Antibody recognition of an actinomycete glutaredoxin family protein

The target was a glutaredoxin family protein from Actinomycetes, possibly a single domain of it: MAWAPAGRLAVVTREGCQLCVVALETVRRVAAEHDLDVEVVDVDRDPELLARYSEEVPVTFVDGAQHDYWRVDETRLRAALERS

The starting antibody Fv, with residues numbered sequentially along each chain, was: VH: EVQLQESGPSLVKPSQTLSLTCSVTGDSISRYMLNWIRKFPGNKLEYMGYIDRHGNTEYSPSLKSRISITRDTSKNQHYLQLNSVTSEDTATYYCASIGSSDIPSLEYWGQGTTLTVSS VL: DIVMTQSHKFMSTSVGHRVSITCKASQDISFILAWYQQKPGQSPKLLIYWASTRFTGVPDRFTGSGSGTDFTLTISNVQSEDLADYFCQQNYTRLLTFGGGTKLEIK

Backbone model:
């Protein structure tokens, strides 16, 4: 069964990933500005996520589409959220 | 072990297009964010832009109108094209790669290739 | 763009001394900062990432510190082979930017 984001914002992460901490901090800050929830998903929880995203965590999704990986830029994220 | 090597002309005339190749051995370039950087005679480094694992590109604003970065995964190469060059484009050009979230920095660098733009 | 500023283009020191090279970001970049060393005739080499983590093989006399906007590379017990240009670089955004560089000279 293929995973897909449940809401507008999701971040696929891994436990112990320092870059994930930074990305989540940024995503949560922008999400708060837009009154949005952030879905946080552990890449290691099933083989499909691992196969698709293991080398790219943290992976940020906006409106069901992969927005960015490894980093997230506040300006680009705000623009993506406001385009819909 | 990933190794990168730049190649291309050492001399280009003003208004021409510069084309450089980065040849990569040791791993598939499809796993990497691939970057171009140049160093000017005054010893400043300038980040030029990247092509990522999905083929997406982003370029420095100062170069955006005349730069193109592409890749050919079957040849394990990526390329820099810089249009309408001037003497201000005289520099040593480097390709460099980022391969993991654990080290989110330019870990692998080529040896550099020096380009002179002169009439 | 995030502007990275190294306020000193040149610094001079002697073997065995300690020197600190500073770098300032135009906005908060958390700890996503790298330092590079470029010796004469060589390509840049990664020294420090995550502001303070030494890359493999880098001597512990190289210490990175700082977060947010103000960062420092400290070289203790300077050696003659530390003659190089030193560049900071933010990696907070996908479009990376370098500081202007600091040339360290050994008397």
């Amino acid at each position: 069964m293929a995973w897909a984001p449940a809401g507008r914002l999701a971040v696929v992460t891994r436990e112990g990933c320092q870059l994930c901490v930074v990305a989540l901090e940024t995503v949560r800050r922008v999400a708060a500005e837009h009154d949005l929830d952030v879905e946080v998903v552990d890449v290691d929880r099933d083989p499909e996520l691992l196969a698709r995203y293991s080398e790219e965590v943290p992976v940020t999704f906006v409106d069901g589409a992969q927005h960015d990986y490894w980093r997230v830029d506040e300006t680009r994220l705000r623009a993506a959220l406001e385009r819909s | 072990e990933v190794q990168l090597q730049e190649s291309g002309p050492s001399l280009v005339k003003p208004s021409q297009t510069l084309s450089l190749t980065c040849s990569v051995t040791g791993d598939s370039i499809s796993r990497y964010m691939l970057n171009w950087i140049r160093k000017f005679p005054g010893n400043k480094l300038e980040y030029m832009g990247y092509i990522d694992r999905h083929g997406n590109t982003e370029y420095s604003p100062s170069l955006k109108s005349r730069i193109s970065i592409t890749r050919d995964t079957s040849k394990n190469q990526h390329y820099l094209q810089l249009n309408s060059v001037t003497s201000e484009d005289t520099a040593t050009y480097y390709c460099a790669s980022i391969g993991s979230s654990d080290i989110p920095s330019l870990e692998y660098w080529g040896q550099g290739t020096t380009l002179t733009v002169s009439s | 763009d995030i502007v990275m500023t190294q306020s000193h283009k040149f610094m001079s020191t002697s073997v065995g001394h300690r020197v600190s090279i500073t770098c300032k970001a135009s906005q908060d970049i958390s700890f996503i900062l790298a330092w590079y060393q470029q010796k004469p005739g060589q390509s840049p080499k990664l020294l420090i990432y995550w502001a303070s983590t030494r890359f493999t093989g880098v001597p512990d006399r190289f210490t990175g510190s700082g977060s947010g906007t103000d960062f420092t590379l400290t070289i203790s017990n300077v050696q003659s082979e530390d003659l190089a240009d030193y560049f900071c670089q933010q990696n907070y955004t996908r479009l990376l930017t370098f500081g202007g560089g600091t040339k360290l000279e050994i008397k």

All structures and binding effects described here were computed, not measured.

Round 1 combined heavy-chain p.Ser101Asp with light-chain p.Asn91Glu. The serine had hydrogen-bonded to the backbone of target Val57 and lain against Trp70, while the asparagine shared a backbone hydrogen bond with target Arg71. The result was a predicted loss, and the starting design remained the incumbent. No reliable complex emerged, though Asp101 may have brought negative charge too near target Glu55 and Glu56.

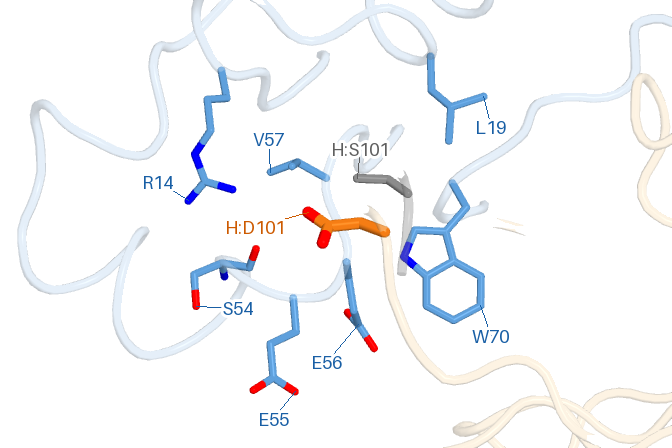
Heavy-chain p.Ser101Asp with target Glu55, Glu56, Val57 and Trp70; close-ups show the old side chain in gray, the new in orange and the target in blue. Here and below, any dashes link polar atoms that lie close in one sampled model; the text goes by what most predictions agree on, which may be fewer bonds.

Round 2 introduced light-chain p.Arg94His in CDR-L3, where arginine had formed a salt bridge with target Asp68, hydrogen-bonded to Tyr69 and rested against Arg71. Predicted affinity increased greatly, making this the incumbent. Histidine hydrogen-bonded to target Asp68 and Arg76 and contacted Arg71 and Val72, while heavy-chain Glu58 gained a salt bridge with Arg76. A largely neutral ring probably suited these target arginines better than another positive charge.

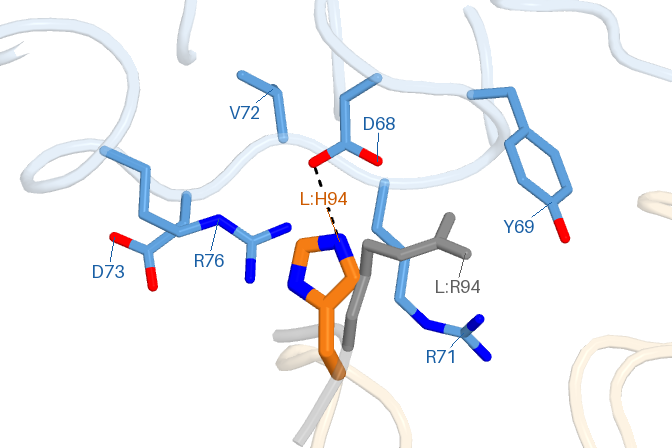
Light-chain p.Arg94His with target Asp68, Arg71, Val72 and Arg76.

Round 3 tested heavy-chain p.Ser101Leu. This CDR-H3 serine lay against target Leu19 and Trp70 and hydrogen-bonded to the Val57 backbone. The replacement was predicted to be severely damaging and was discarded. The complex could not be modelled reliably; a bulky, nonpolar side chain may have fitted poorly so close to the target's polar backbone.

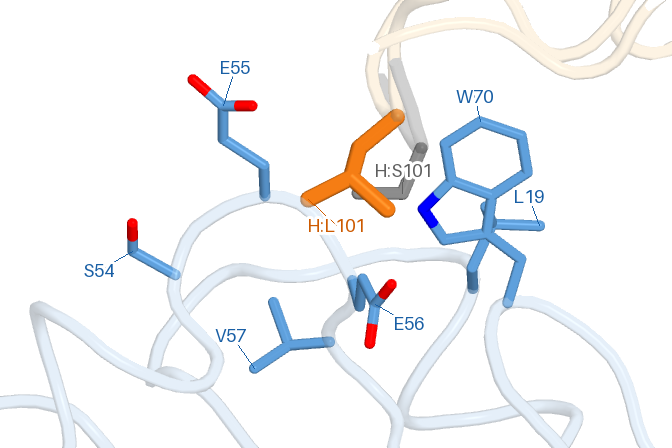
Heavy-chain p.Ser101Leu with target Leu19, Val57 and Trp70.

Round 4 paired heavy-chain p.Arg53His with light-chain p.Asn91Ser. The CDR-H2 arginine had formed salt bridges with target Glu55 and Glu56 and contacted Tyr69 and Trp70; the asparagine had its backbone hydrogen bond with target Arg71. A large predicted loss left the incumbent in place. Ser91 preserved that bond, whereas His53 exchanged the salt bridges for a hydrogen bond to Glu56, suggesting that the missing charge was the greater problem.

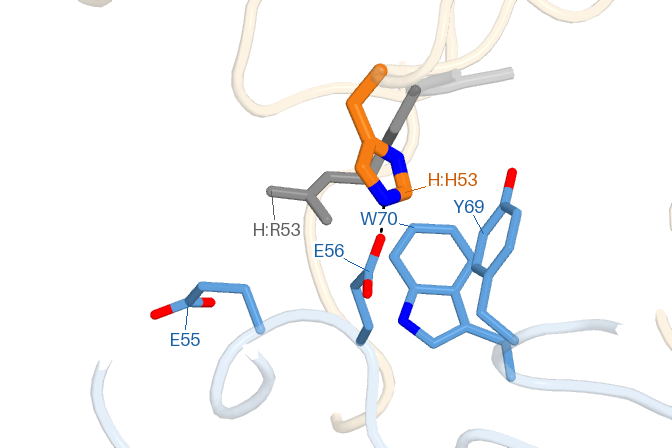
Heavy-chain p.Arg53His with target Glu55, Glu56, Tyr69 and Trp70.

Round 5 made heavy-chain p.Asp52Tyr and p.Pro104Asp. The aspartate had rested against target Tyr69, and the proline had shared a backbone hydrogen bond with target Arg71. The pair was computed to be highly unfavorable and was dropped. Without a dependable structure, crowding at position 52 and a charge near target Leu19 and Trp70 were both plausible causes.

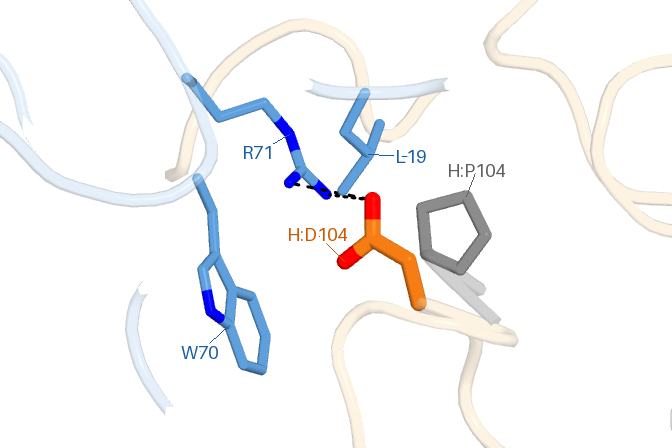
Heavy-chain p.Pro104Asp with target Leu19, Trp70 and Arg71.

Round 6 examined light-chain p.Leu96Glu, at a CDR-L3 residue that only grazed target Arg71. Predicted affinity decreased, so leucine stayed. Glutamate did form a salt bridge with Arg71, and the contacts alone did not explain the loss. This position usually lies between the variable domains, where disturbing the leucine's fit may have cost more than the ion pair returned.

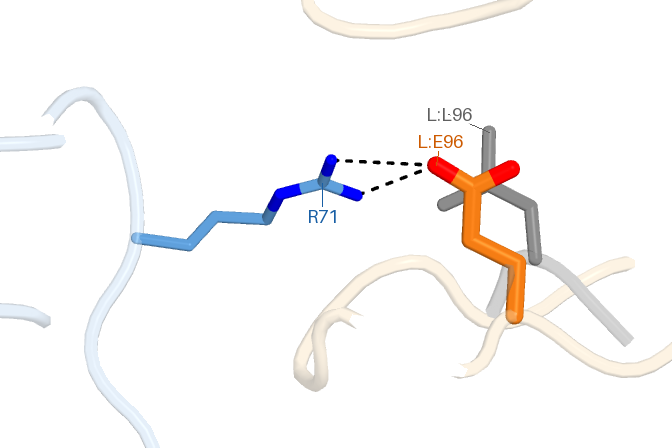
Light-chain p.Leu96Glu with target Arg71.

Round 7 brought together light-chain p.Ile32Asn and p.Tyr92Ser, both at residues that leaned on Val22 in a target helix. The outcome was a large predicted loss, and the incumbent stood. No trustworthy binding arrangement was obtained. Smaller polar side chains presumably deprived the valine of its hydrophobic cover.

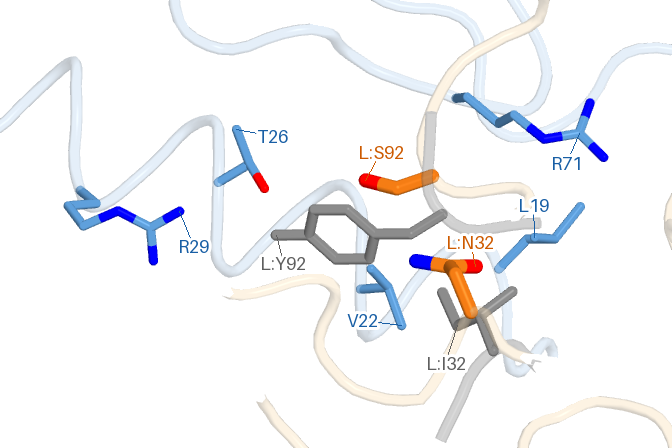
Light-chain p.Ile32Asn and p.Tyr92Ser with target Leu19, Val22 and Thr26.

Round 8 tried heavy-chain p.Asp102Glu and p.Pro104Leu. The aspartate had no persistent target contact, and the proline had its backbone hydrogen bond with target Arg71. The pair was predicted to be advantageous and became the incumbent. Glu102 likewise made no steady contact, but Leu104 settled against target Leu19 and Trp70. Covering this nonpolar patch was the likelier source of the gain, although neither replacement was tested alone.

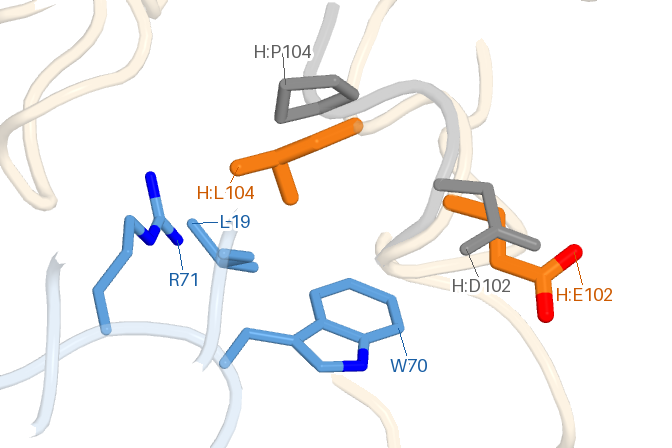
Heavy-chain p.Asp102Glu and p.Pro104Leu with target Leu19, Trp70 and Arg71.

Round 9 applied heavy-chain p.Leu104Val to the residue now touching target Leu19 and Trp70. The replacement was predicted to be tolerated, but without an advantage it was not retained. Valine reached the same partners, suggesting that hydrophobic character mattered more than exact shape.

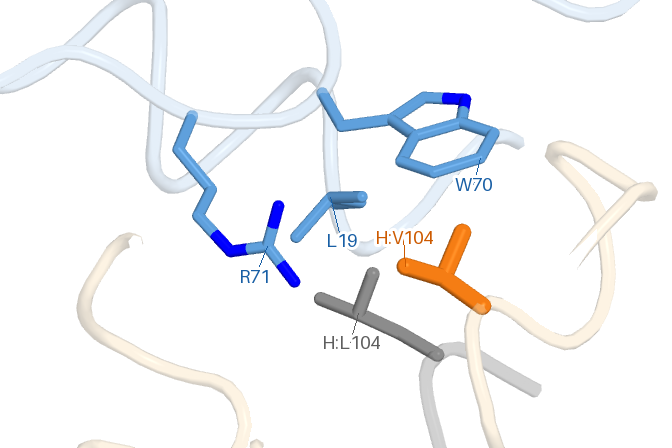
Heavy-chain p.Leu104Val with target Leu19, Trp70 and Arg71.

Round 10 combined light-chain p.Asn91Asp and p.Tyr92Gly. The asparagine had hydrogen-bonded to target Arg71, and the tyrosine had covered target Val22. Predicted affinity decreased, and the incumbent was kept. Asp91 only brushed Arg71, forming no salt bridge despite its charge, and Gly92 no longer reached Val22. Either missing interaction could have been responsible.

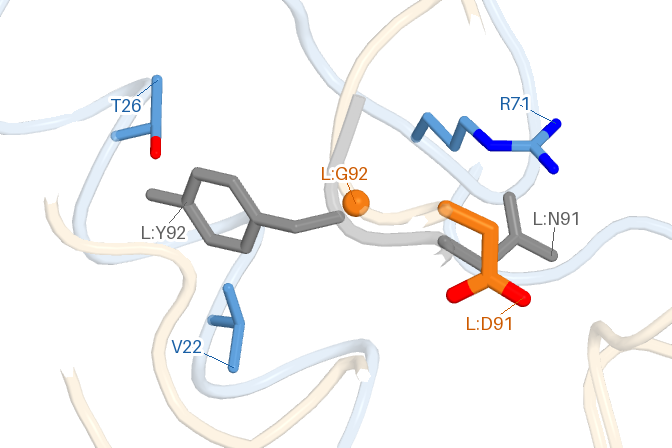
Light-chain p.Asn91Asp and p.Tyr92Gly with target Val22, Thr26 and Arg71.

Round 11 introduced heavy-chain p.Gly99Ser and p.Ser101Asn. The glycine had skimmed target Trp70, while the serine lay against it and hydrogen-bonded to the target Val57 backbone. Predicted affinity was essentially unchanged, as was the incumbent. Ser99 stayed peripheral and Asn101 reproduced the serine's contacts, so a neutral amide apparently served as well as a hydroxyl.

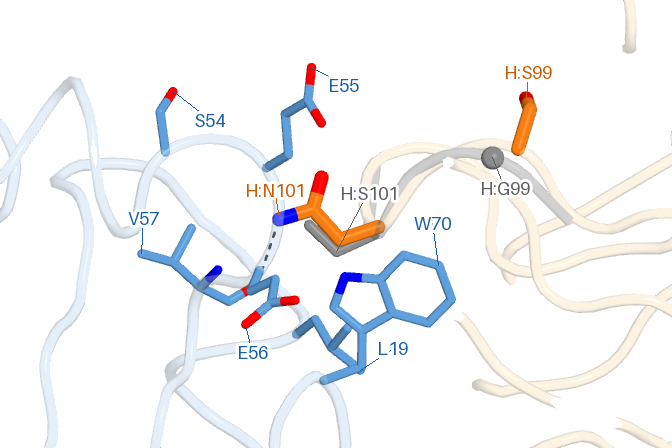
Heavy-chain p.Gly99Ser and p.Ser101Asn with target Val57 and Trp70.

Round 12 tested heavy-chain p.Arg53Tyr, at the arginine that bridged target Glu55 and Glu56 and touched Tyr69. This was computed to be strongly unfavorable and was rejected. Tyrosine lay against target Glu56, Tyr69 and Trp70 but formed no salt bridges, and neighboring heavy-chain His54 lost contacts. Aromatic surface seemingly could not substitute for positive charge beside this acidic loop.

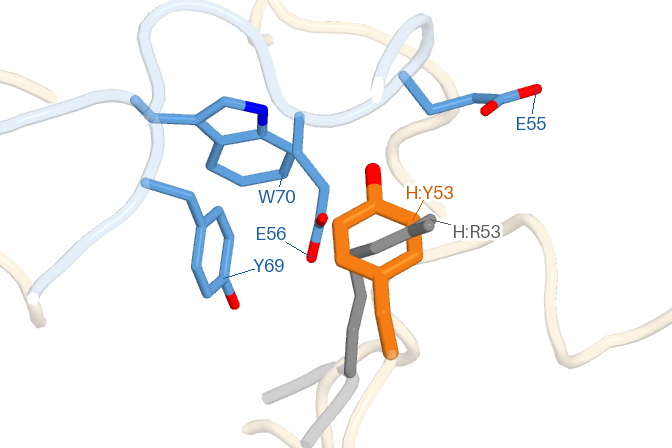
Heavy-chain p.Arg53Tyr with target Glu55, Glu56, Tyr69 and Trp70.

Round 13 joined heavy-chain p.Arg53Met to light-chain p.His94Lys. The arginine had paired with target Glu55 and Glu56; the histidine had hydrogen-bonded to target Asp68 and contacted Arg71 and Val72. Predicted affinity decreased sharply, and neither replacement was kept. Met53 offered bulk without salt bridges. Lys94 paired with Asp68 but came close to the like-charged target Arg76, which lost its bridge to heavy-chain Glu58. Both changes probably worsened the match of charges.

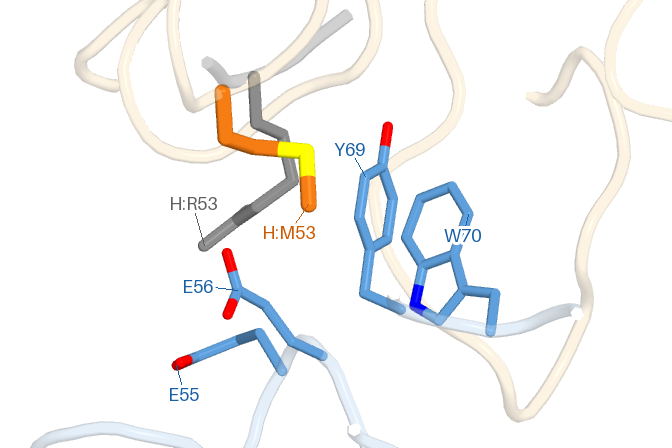
Heavy-chain p.Arg53Met with target Glu55, Glu56, Tyr69 and Trp70.

Round 14 made heavy-chain p.Ser101Gly, removing the side chain of the residue that touched target Trp70 and hydrogen-bonded to the Val57 backbone. The predicted effect was neutral, and the incumbent remained. Glycine lost the hydrogen bond and made only glancing contact with target Leu19 and Trp70. The bond thus appeared dispensable, pointing to poor fit as the trouble with leucine in round 3.

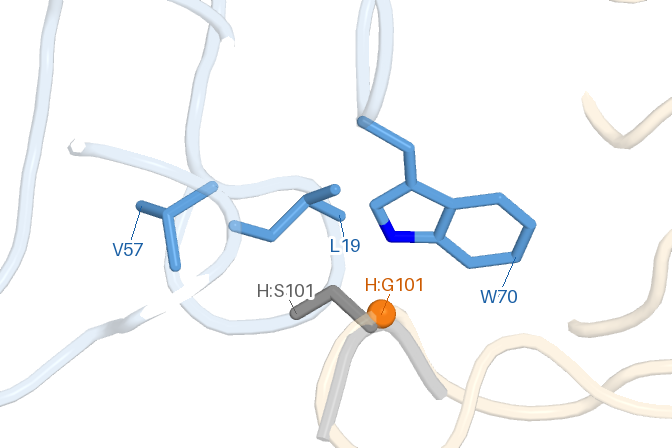
Heavy-chain p.Ser101Gly with target Leu19, Val57 and Trp70.

Round 15 combined heavy-chain p.Met33Glu, in CDR-H1, with heavy-chain p.Leu104Phe. Both old residues had touched target Trp70, and the leucine also met Leu19. A predicted gain made this the incumbent. Glu33 kept the Trp70 contact and added a salt bridge with target Arg71, while Phe104 spanned Leu19, Trp70 and Arg71. Heavy-chain Tyr50 also engaged Arg71. Surrounding that arginine with a carboxylate and aromatic rings plausibly helped, though the replacements' contributions could not be separated.

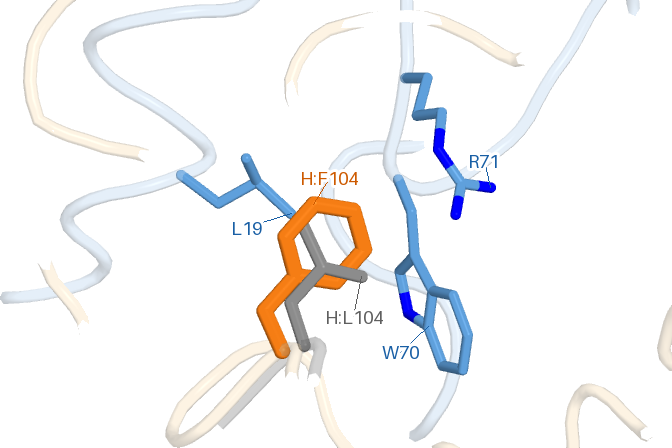
Heavy-chain p.Leu104Phe with target Leu19, Trp70 and Arg71.

Round 16 paired heavy-chain p.Ser100Ala with light-chain p.Leu96Phe, at residues in faint contact with target Trp70 and Arg71, respectively. The pair was computed to be unfavorable and was set aside. Both new side chains remained marginal, but light-chain Asn91 and Thr93 lost their hydrogen bonds with Arg71. The larger ring may have displaced CDR-L3, although an effect of the alanine could not be excluded.

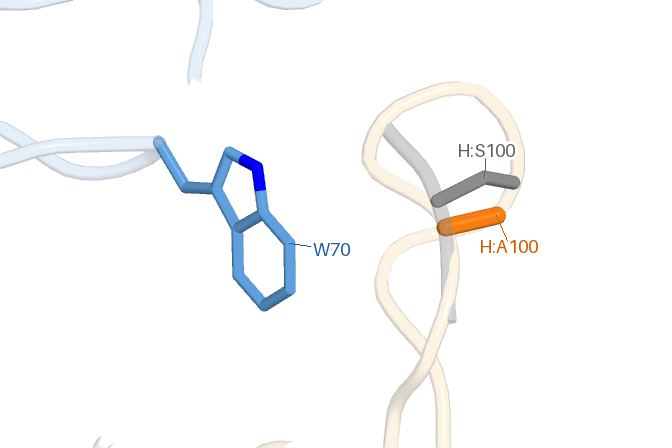
Heavy-chain p.Ser100Ala with target Trp70.

The best design was therefore that of round 15, carrying light-chain p.Arg94His and heavy-chain p.Met33Glu, p.Asp102Glu and p.Pro104Phe. It had a confidently modelled interface and a large predicted gain over the start. Its sequence was: VH: EVQLQESGPSLVKPSQTLSLTCSVTGDSISRYELNWIRKFPGNKLEYMGYIDRHGNTEYSPSLKSRISITRDTSKNQHYLQLNSVTSEDTATYYCASIGSSEIFSLEYWGQGTTLTVSS VL: DIVMTQSHKFMSTSVGHRVSITCKASQDISFILAWYQQKPGQSPKLLIYWASTRFTGVPDRFTGSGSGTDFTLTISNVQSEDLADYFCQQNYTHLLTFGGGTKLEIK

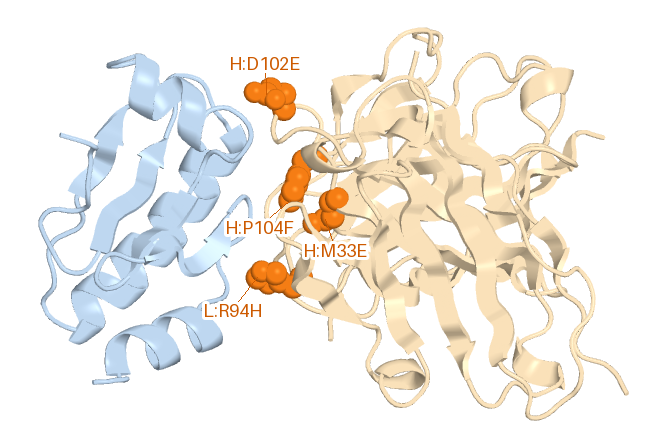
The final complex, with the target in pale blue, the binder in pale orange and side chains that differ from the start as orange spheres.

The predictions favored a binder that matched the target's charges patch by patch. Target Glu55 and Glu56 called for positive partners, supplied by heavy-chain Arg31 and Arg53, and every design without Arg53 suffered a large predicted loss. Target Arg71 and Arg76 were best met by heavy-chain Glu33 and Glu58, with histidine rather than arginine or lysine at light-chain 94 and with light-chain Asn91 hydrogen-bonding to Arg71. Acids at light-chain 91 or 96 appeared only in designs with predicted losses, so placement seemed to matter as much as charge.

On the nonpolar surfaces, the predictions favored a hydrophobic residue at heavy-chain 104 over target Leu19 and Trp70, and light-chain Ile32 and Tyr92 over target Val22. They also favored keeping light-chain Leu96, and a small or neutral polar residue at heavy-chain 101, where leucine and possibly aspartate were best avoided.